The most distinctive feature of this site is a single arginine, a long, positively charged side chain in a loop, with a tyrosine close by and a glutamate within reach of the same binder. It belongs to a DUF3304 domain-containing protein from Pseudoduganella, and the binder set against it is an 80-residue minibinder. Structures and binding effects alike are computed here; nothing has been measured in an experiment.

Target sequence: MMAHCLSACAIAESAQLNTYNASIGIVNHTNRYIYATRVGSDAGGHAARYSAGIANMCCVTLPLQWHSGLSLMVQWDMPEGTRHIWKKKEVIVEKYGKPGSVYLHFFPNDEVRIVVTDWVGGSLKHPIQPPDEPSN

Starting binder sequence: MKEFFRKVREFKKEVLKTSKDLMEEAGISEKEFKKFFKDQLKDFLEEAPDIPPRLRAQVFQEAFGFKFGILVEKRLAARQ

Modelled complex:
Amino acid sequence: MMAHCLSACAIAESAQLNTYNASIGIVNHTNRYIYATRVGSDAGGHAARYSAGIANMCCVTLPLQWHSGLSLMVQWDMPEGTRHIWKKKEVIVEKYGKPGSVYLHFFPNDEVRIVVTDWVGGSLKHPIQPPDEPSN
Amino acid sequence: MKEFFRKVREFKKEVLKTSKDLMEEAGISEKEFKKFFKDQLKDFLEEAPDIPPRLRAQVFQEAFGFKFGILVEKRLAARQ
């Protein structure tokens, strides 16, 4: 009886060593305020239009090694005045070579991209160029 | 609304004071900074109705910091 319990515990411990907890940042490429976001946990990051927050929201669990088909359920809220408008989408995580922070990139027409990087959202070295407010 | 603008005025002064050397390195004049700040505030006020009043100053400060940081980084890169 006890030997079977120990085997199950060892398997669970090994699985935990294959993942890490990633900080969450968001980058807003839209002309709308993002009041709150969620990714597998109750993150709460916000960003003004054409802007970003830092990756200081905890946390989403990711594999140490990326695999094809890796996805996360993303929810975000774009209010109109006092009315909250929640949106939801299953989003593929783009390939990453090493662990890093998760950055959610929100684009017009409810398009969402997810990249993993140590570069903050305003850096020119970030995999996706920072938001650029359209002329007019 | 009085509190928002008071916080924004104090923030403007603090950014100008603490970023003086960086602005000189990037080639950003005080006149240019003031115009950039004014334009960003004007833009933010269009978005403000969608933001709870208690958060407006914080959201503006975060958004301004991000956008000003990009301006500085681009200017430094262009001066290479």
């Amino acid at each position: 009886m006890m030997a079977h319990c120990l085997s199950a515990c060892a398997i669970a411990e090994s699985a935990q060593l294959n993942t890490y907890n990633a900080s969450i940042g968001i980058v807003n490429h839209t002309n709308r305020y993002i009041y709150a976001t969620r990714v597998g946990s109750d993150a709460g990051g916000h960003a003004a239009r054409y802007s970003a927050g830092i990756a200081n929201m905890c946390c989403v669990t990711l594999p140490l090694q990326w695999h094809s088909g890796l996805s996360l359920m993303v929810q975000w809220d774009m209010p109109e005045g006092t009315r909250h408008i929640w949106k939801k989408k299953e989003v593929i995580v783009e390939k990453y070579g090493k662990p890093g922070s998760v950055y959610l990139h929100f684009f017009p027409n409810d398009e969402v991209r997810i990249v993993v990087t140590d570069w903050v959202g305003g850096s020119l070295k970030h995999p996706i160029q920072p938001p650029d407010e359209p002329s007019n | 609304m009085k509190e928002f603008f008071r916080k924004v005025r104090e923030f403007k002064k603090e950014v100008l004071k603490t970023s003086k050397d960086l602005m000189e390195e990037a080639g950003i004049s005080e006149k240019e900074f003031k115009k950039f700040f004014k334009d960003q505030l004007k833009d933010f006020l269009e978005e403000a109705p969608d933001i709870p009043p208690r958060l407006r100053a914080q959201v503006f400060q975060e958004a301004f910091g991000f956008k000003f940081g990009i301006l500085v980084e681009k200017r430094l890169a262009a001066r290479q």

The arginine is R49 of the target. Around it lie Y33, H46, A48, Y50 and S51, then a greasier stretch with A52, G121, G122 and P130, and the acids D132 and E133. The starting binder meets this surface with two helices and the loop between them. On helix 2, E46 and D43 form salt bridges with R49, and E47 packs against it. In the loop, I51 and P52 cover Y33 and Y35. On helix 3, F66 sits on the greasy stretch, while K67 hydrogen-bonds to the backbone of R49. This starting design is the first running best.

Round 1: E46S + K67N

Both swaps touch residues that engage R49. On helix 2, E46 forms a salt bridge with it; on helix 3, K67 hydrogen-bonds to its backbone and packs on Y50. The predicted binding outcome for E46S + K67N, with the running best as the point of comparison, is a large loss. The model finds no reliable placement for the variant, so no new contacts can be read. A likely reason is reach: serine and asparagine are both shorter than the residues they replace. The starting design remains the running best.

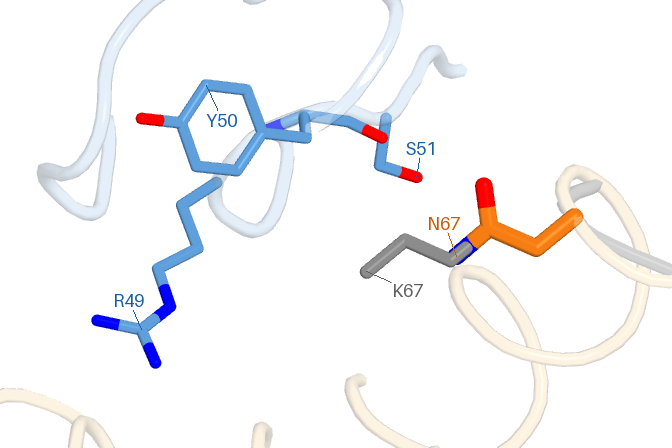
Binder swap K67N laid onto the earlier design's pose, with the old side chain gray, the new one orange and target residues R49, Y50 and S51 blue. The close-ups each come from a single predicted structure, whose polar contacts are dashed; the text follows the consensus of the predictions, so the two can differ.

Round 2: D50E + F66R

D50, at the end of helix 2, packs on P79 and hydrogen-bonds to the backbone of G81. F66, on helix 3, packs on S51, A52, G121, G122 and P131. The D50E + F66R variant is set against the running best, and its predicted binding to the target is found to be far inferior. Again no dependable pose emerges. The likelier culprit is F66R, which brings a positive charge to a mostly nonpolar patch, though the pair is not separated here. The running best is unchanged.

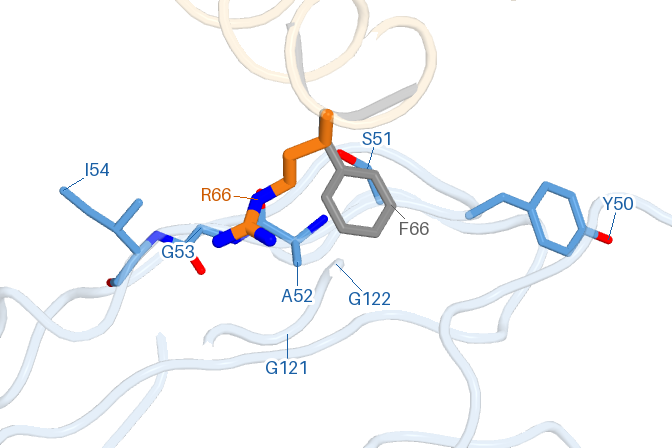
Binder swap F66R laid onto the earlier design's pose, near target residues Y50, S51, A52, G53, I54, G121 and G122.

Round 3: I51F + I70A

I51, in the loop, packs on Y33. I70, on helix 3, packs on G122 and P130. Relative to the running best, I51F + I70A is predicted to weaken the association with the target severely. The modelled complex has no trustworthy arrangement to inspect. One plausible reason is size: alanine offers much less greasy surface than isoleucine to G122 and P130. Whether the larger phenylalanine also hurts cannot be told from the pair. The running best stays in place.

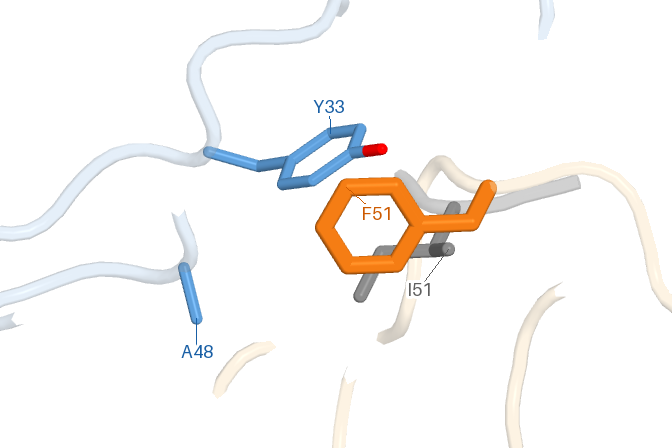
Binder swap I51F laid onto the earlier design's pose, near target residues Y33 and A48.

Round 4: D43N + E47I + A63S + K74R

On helix 2, D43 forms a salt bridge with R49, and its backbone hydrogen-bonds to R49 as well, but its negative charge lies close to E133. E47 packs on Y33, A48 and R49 and hydrogen-bonds to the backbone of R49. On helix 3, A63 only grazes A48 and S51, and K74 has no steady contact.

The predicted binding outcome for the four swaps, with the running best as the point of comparison, is a gain. N43 now packs on and hydrogen-bonds to E133, I47 keeps the packing of E47, and R74 forms a salt bridge with D132. S63 still makes only light contact. Elsewhere, the binder's F44 packs on the target's A48, and D50 reaches Y33 and E80. Removing the like charge near E133 probably helps, but no single swap can claim the gain. All four are carried forward in the new running best.

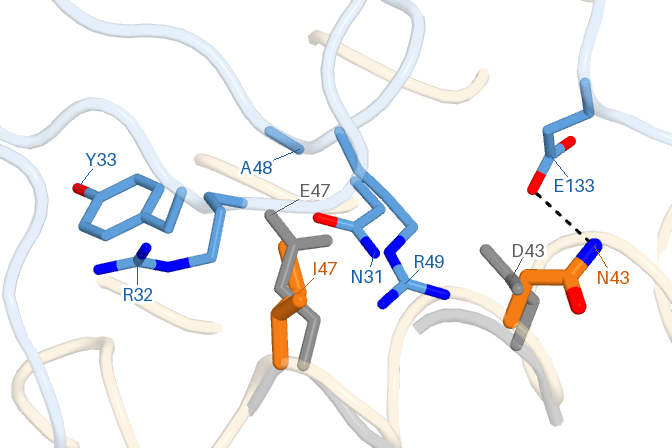
Binder swaps E47I and D43N, near target residues N31, R32, Y33, A48, R49 and E133.

Round 5: E46D + I47K + S63Q + K67F

E46 holds its salt bridge with R49, and I47 packs on Y33, A48 and R49. S63 lightly touches A48, R49 and S51. K67 hydrogen-bonds to the backbone of R49, packs on Y50 and pairs with E133. The four-swap variant is set against the running best, and its predicted binding to the target is found to be far inferior. The binder settles in a different pose, where D46, K47 and F67 have no steady contact and Q63 packs on I54. Lysine at 47 may contribute by adding positive charge where R49 already supplies it. None of these swaps is kept.

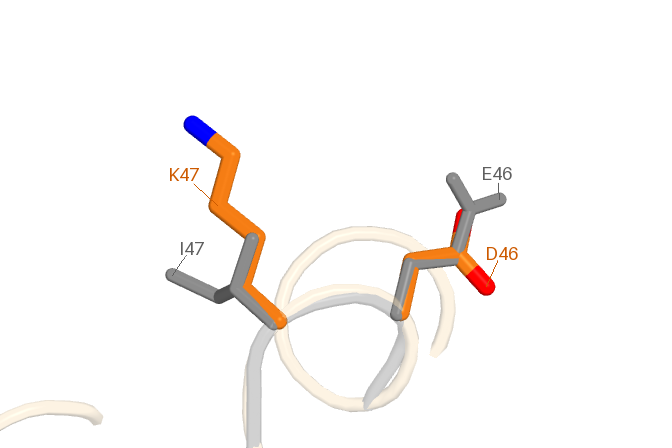
Binder swaps I47K and E46D, with the old binder laid onto the new pose and no target residue close enough to be drawn.

Round 6: F44V + D50T

Both swaps are on helix 2. The binder's F44 packs on the target's A48, while D50 packs on Y33, P79 and E80 and hydrogen-bonds to the backbone of G81. Relative to the running best, F44V + D50T is predicted to weaken the association with the target severely. No pose is clear enough to show what replaces these contacts. A likely reason is that valine is smaller than phenylalanine and threonine lacks aspartate's charge. The running best from round 4 holds.

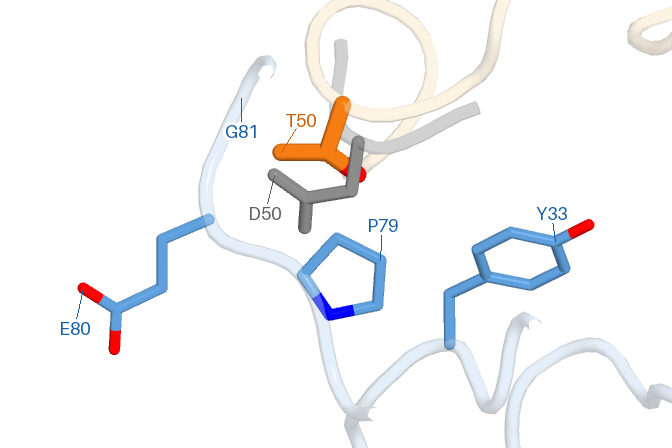
Binder swap D50T laid onto the earlier design's pose, near target residues Y33, P79, E80 and G81.

Round 7: E46R + E62K + F66W + R74K

E46 pairs with R49. On helix 3, E62 hydrogen-bonds to H46 and packs on I54, F66 covers S51, A52, G121, G122 and P131, and R74 pairs with D132. The predicted binding outcome for this combination, with the running best as the point of comparison, is a large loss. The pose changes: R46 and K74 lose steady contact, K62 brushes A52, G53 and I54, and W66 packs on I54 and N56 instead. Charge repulsion between R46 and R49 is a probable contributor. The running best does not move.

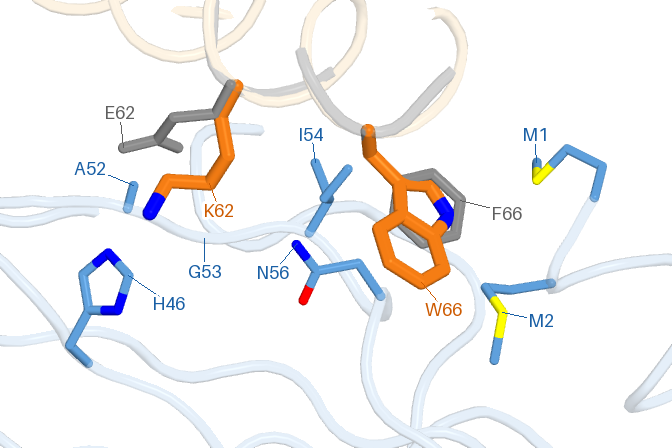
Binder swaps F66W and E62K, with the old binder laid onto the new pose, near target residues M1, M2, H46, A52, G53, I54 and N56.

Round 8: E46D + E62T + F66Y + R74K

The same four positions change again, starting from the same contacts: E46 with R49, E62 with H46 and I54, F66 on the greasy patch, and R74 with D132. The four-swap variant is set against the running best, and its predicted binding to the target is found to be far inferior. The model cannot place it with confidence. Tyrosine adds a polar hydroxyl to a ring that faces mostly nonpolar surface, which may be part of the problem, but the blame cannot be divided. The running best is retained.

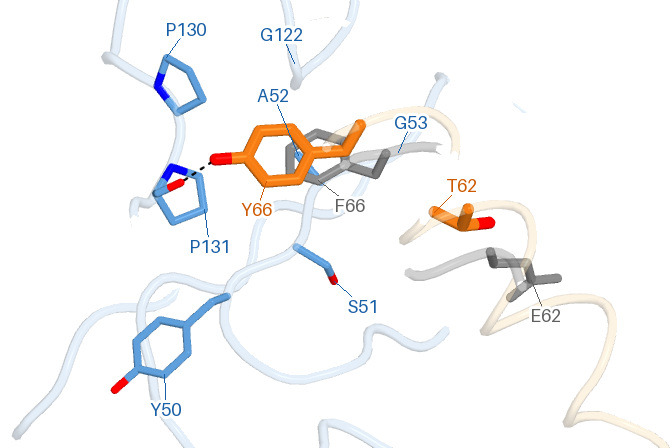
Binder swaps F66Y and E62T, near target residues Y50, S51, A52, G53, G122, P130 and P131.

Round 9: Q40T + E46Q

Both positions are on helix 2. Q40 just reaches E133, and E46 forms its salt bridge with R49. Relative to the running best, Q40T + E46Q is predicted to strengthen the association with the target. T40 has no steady contact, while Q46 hydrogen-bonds to R49 in place of the salt bridge. Glutamine is about as long as glutamate and still polar, so it can plausibly keep hold of R49 without a charge. The contacts do not explain why the result improves rather than merely holding level. Both swaps join the running best.

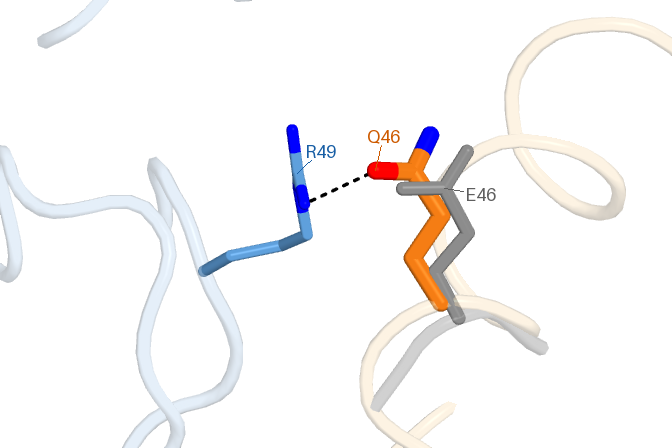
Binder swap E46Q, near target residue R49.

Round 10: Q46R + I47L + E73N + R74E

Q46 hydrogen-bonds to R49, and I47 packs on R32, Y33, A48 and R49. On helix 3, E73 packs on L124 and hydrogen-bonds to its backbone, and R74 pairs with D132. The predicted binding outcome for these four swaps, with the running best as the point of comparison, is a large loss. No new contacts can be trusted, because the pose is unresolved. Two swaps set like charges against each other, R46 facing R49 and E74 facing D132, and that is the likeliest trouble. The round 9 design stays the running best.

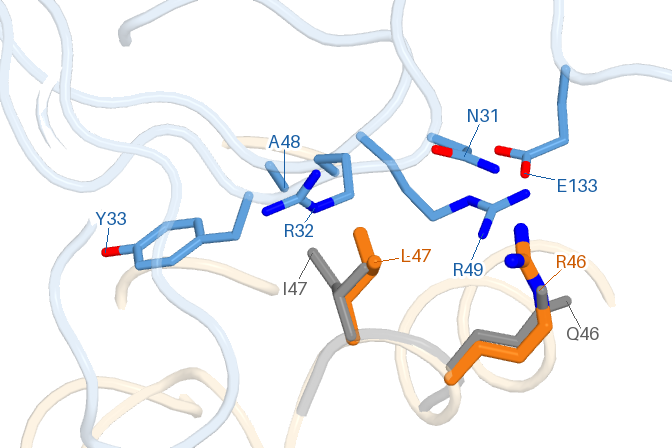
Binder swaps I47L and Q46R laid onto the earlier design's pose, near target residues N31, R32, Y33, A48, R49 and E133.

Round 11: D50N + I51D + S63H + A77I

D50 packs on Y33 and P79 and hydrogen-bonds to the backbone of G81; I51 packs on Y33. On helix 3, S63 hydrogen-bonds to S51, and A77 lightly touches L124. The four-swap variant is set against the running best, and its predicted binding to the target is found to be far inferior.

The pose shifts. D51 gains a salt bridge with R49, and H63 packs on Y50 and hydrogen-bonds to S51, E133 and the backbones of R49 and Y50. P52 now packs on Y33, and L55 on Y35. Yet N50 makes only light contacts, I77 adds nothing firm, F44 and Q46 lose their partners, and I47 leaves R32. Swapping greasy I51 for a charged residue probably costs packing on Y33 that the new polar contacts do not repay. The running best is kept.

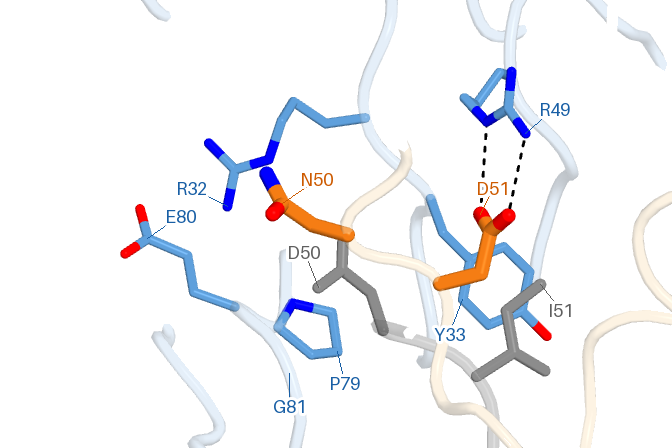
Binder swaps D50N and I51D, near target residues R32, Y33, R49, P79, E80 and G81.

Round 12: P52N + F66M

P52, in the loop, packs on Y35. F66, on helix 3, packs on S51, A52, G121, G122 and P131. Relative to the running best, P52N + F66M is predicted to weaken the association with the target severely. The computed pose is too uncertain to reveal new contacts. Methionine is greasy but lacks an aromatic ring, and asparagine is more polar than proline; either change could matter. The running best continues unchanged.

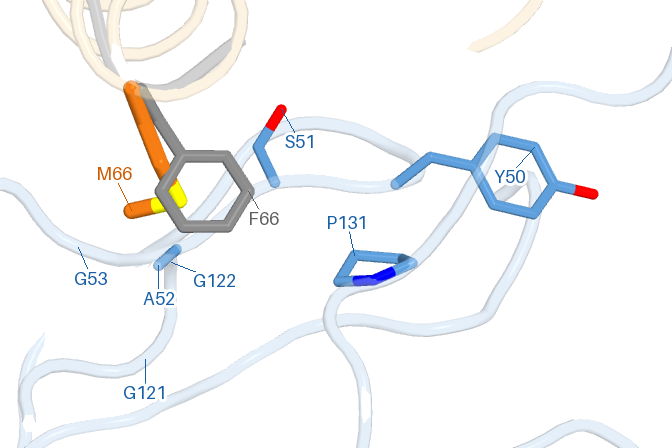
Binder swap F66M laid onto the earlier design's pose, near target residues Y50, S51, A52, G53, G121, G122 and P131.

Round 13: Q46E + D50E + I70V + R79K

Q46 hydrogen-bonds to R49. D50 packs on Y33 and P79 and hydrogen-bonds to the backbone of G81. I70 packs on G122 and P130, and R79, near the end of the chain, has no steady contact. The predicted binding outcome for this set, with the running best as the point of comparison, is a wash.

E46 regains the salt bridge, E50 keeps the hydrogen bond and packs on P79 and G81, and V70 holds both of its partners. K79 remains free. V59 trades Y33 and A48 for H46, I47 loses R32, and F66 adds P130. The swaps are conservative in charge or polarity, which probably explains why little changes overall. Without a gain, they are not carried forward.

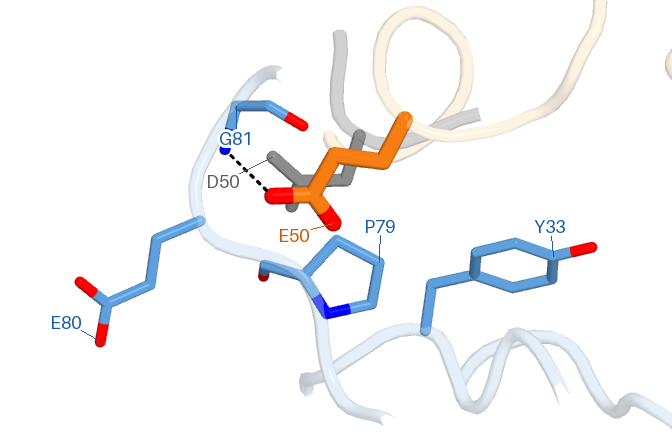
Binder swap D50E, near target residues Y33, P79, E80 and G81.

Round 14: D50W + K67L

D50 packs on Y33 and P79 and hydrogen-bonds to the backbone of G81. K67 hydrogen-bonds to the backbone of R49, packs on Y50 and pairs with E133. The D50W + K67L variant is set against the running best, and its predicted binding to the target is found to be far inferior. It has no well-defined pose. Leucine cannot replace lysine's charge or its hydrogen bond, a plausible reason for the drop, though tryptophan at 50 may share it. The round 9 design is still the running best.

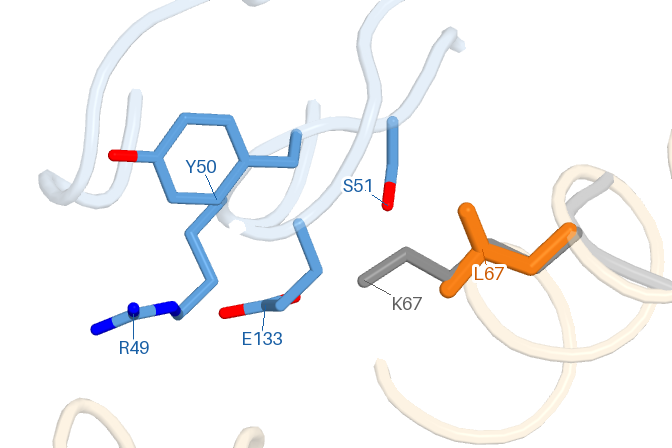
Binder swap K67L laid onto the earlier design's pose, near target residues R49, Y50, S51 and E133.

Round 15: Q46G + Q58H

Q46, on helix 2, hydrogen-bonds to R49. Q58, on helix 3, lightly touches H46 of the target. Relative to the running best, Q46G + Q58H is predicted to weaken the association with the target severely. The placement is unreliable, so the fate of H58 is unknown. Glycine has no side chain to offer R49, which is the simplest likely explanation. Neither swap is adopted.

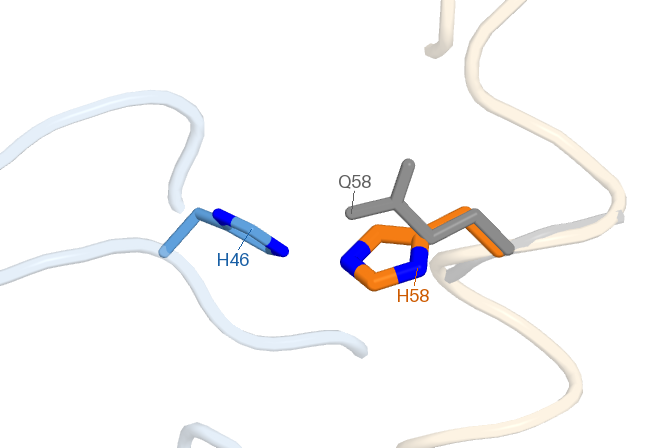
Binder swap Q58H laid onto the earlier design's pose, near target residue H46.

Round 16: A48L + I70V

The binder's A48, on helix 2, has no steady contact with the target. I70, on helix 3, packs on G122 and P130. The predicted binding outcome for A48L + I70V, with the running best as the point of comparison, is a gain. L48 still makes no steady contact, and V70 packs on the same two residues as before. K67 adds a hydrogen bond to the backbone of Y50 while losing its packing there. Valine is still greasy, which fits its retained contacts, but the contacts do not clearly account for the improvement. Both swaps enter the running best.

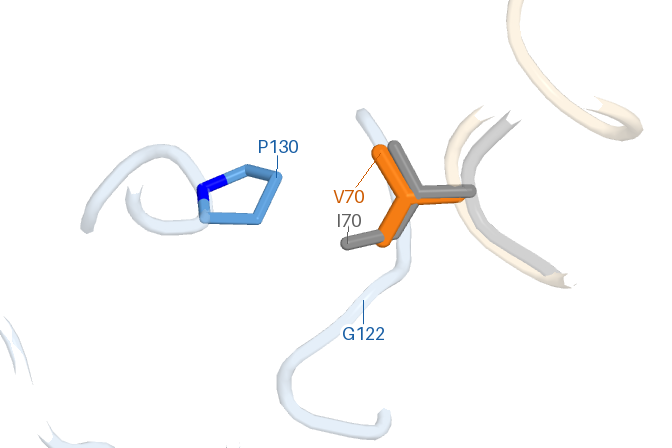
Binder swap I70V, near target residues G122 and P130.

Round 17: L55H + S63R + F66Y + A77M

All four positions are on helix 3. L55 lightly touches Y35, S63 hydrogen-bonds to S51, F66 packs on S51, A52, G121, G122 and P131, and A77 lightly touches L124. The four-swap variant is set against the running best, and its predicted binding to the target is found to be far inferior. No pose can be relied on. Polar additions at 55 and 66, where the old side chains are greasy, are a likely contributor, but the four effects cannot be separated. The round 16 design remains the running best.

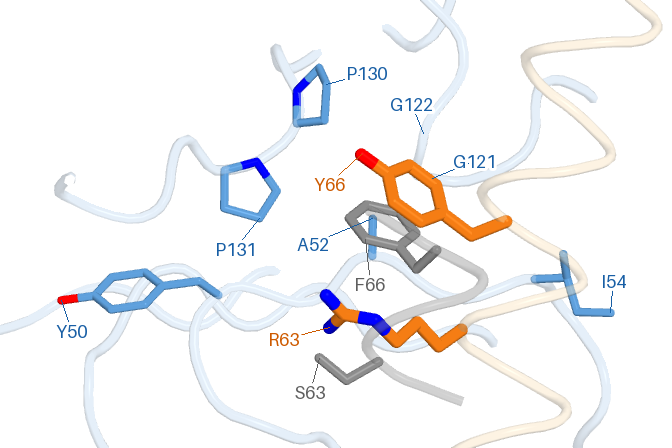
Binder swaps F66Y and S63R, near target residues Y50, A52, I54, G121, G122, P130 and P131.

The final design

The round 16 design is the overall best, predicted to bind far better than the starting design. It carries Q40T, D43N, E46Q, E47I, A48L, A63S, I70V and K74R.

Final binder sequence: MKEFFRKVREFKKEVLKTSKDLMEEAGISEKEFKKFFKDTLKNFLQILPDIPPRLRAQVFQESFGFKFGVLVERRLAARQ

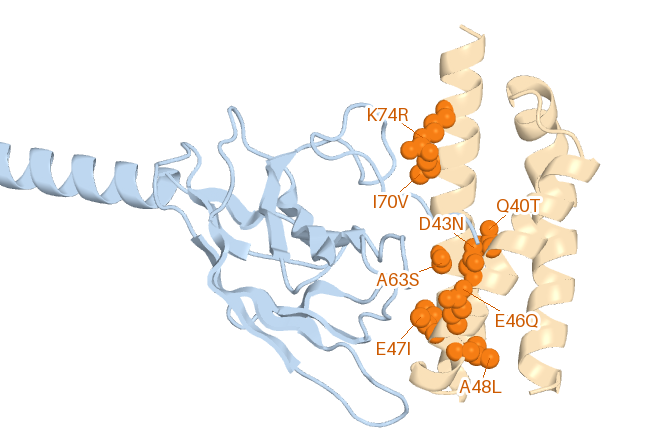
The whole final complex, with the target pale blue, the binder pale orange and the side chains that differ from the start shown as orange spheres.

What this target wants from a binder

The predictions favor a long, polar side chain at binder position 46, facing R49. Glutamine and glutamate both serve; sets containing shorter residues or arginine there do badly. At 67, they favor lysine, which can reach the backbone of R49 and pair with E133. Asparagine, phenylalanine and leucine all appear in losing sets.

Greasy contacts matter alongside these. Phenylalanine is favored at 66, over A52, G121 and G122: arginine, tryptophan, tyrosine and methionine each arrive in a failing combination. Isoleucine at 47 and 51 suits the surface around Y33, and isoleucine or valine suits 70, beside G122 and P130. Position 50 favors an acid that can reach the backbone of G81, with aspartate kept in the best design and glutamate tolerated in one set.

At the acidic edge, asparagine at 43 avoids a like charge near E133, and arginine at 74 can pair with D132. The advice for 74 is softer, since lysine is present in the starting design and fails only in company.

What the predictions advise against is positive charge facing R49, negative charge facing D132 or E133, and polar or charged replacements in the greasy contacts. Nearly every lesson comes from swaps made together, so each is a preference to test singly, not a settled rule.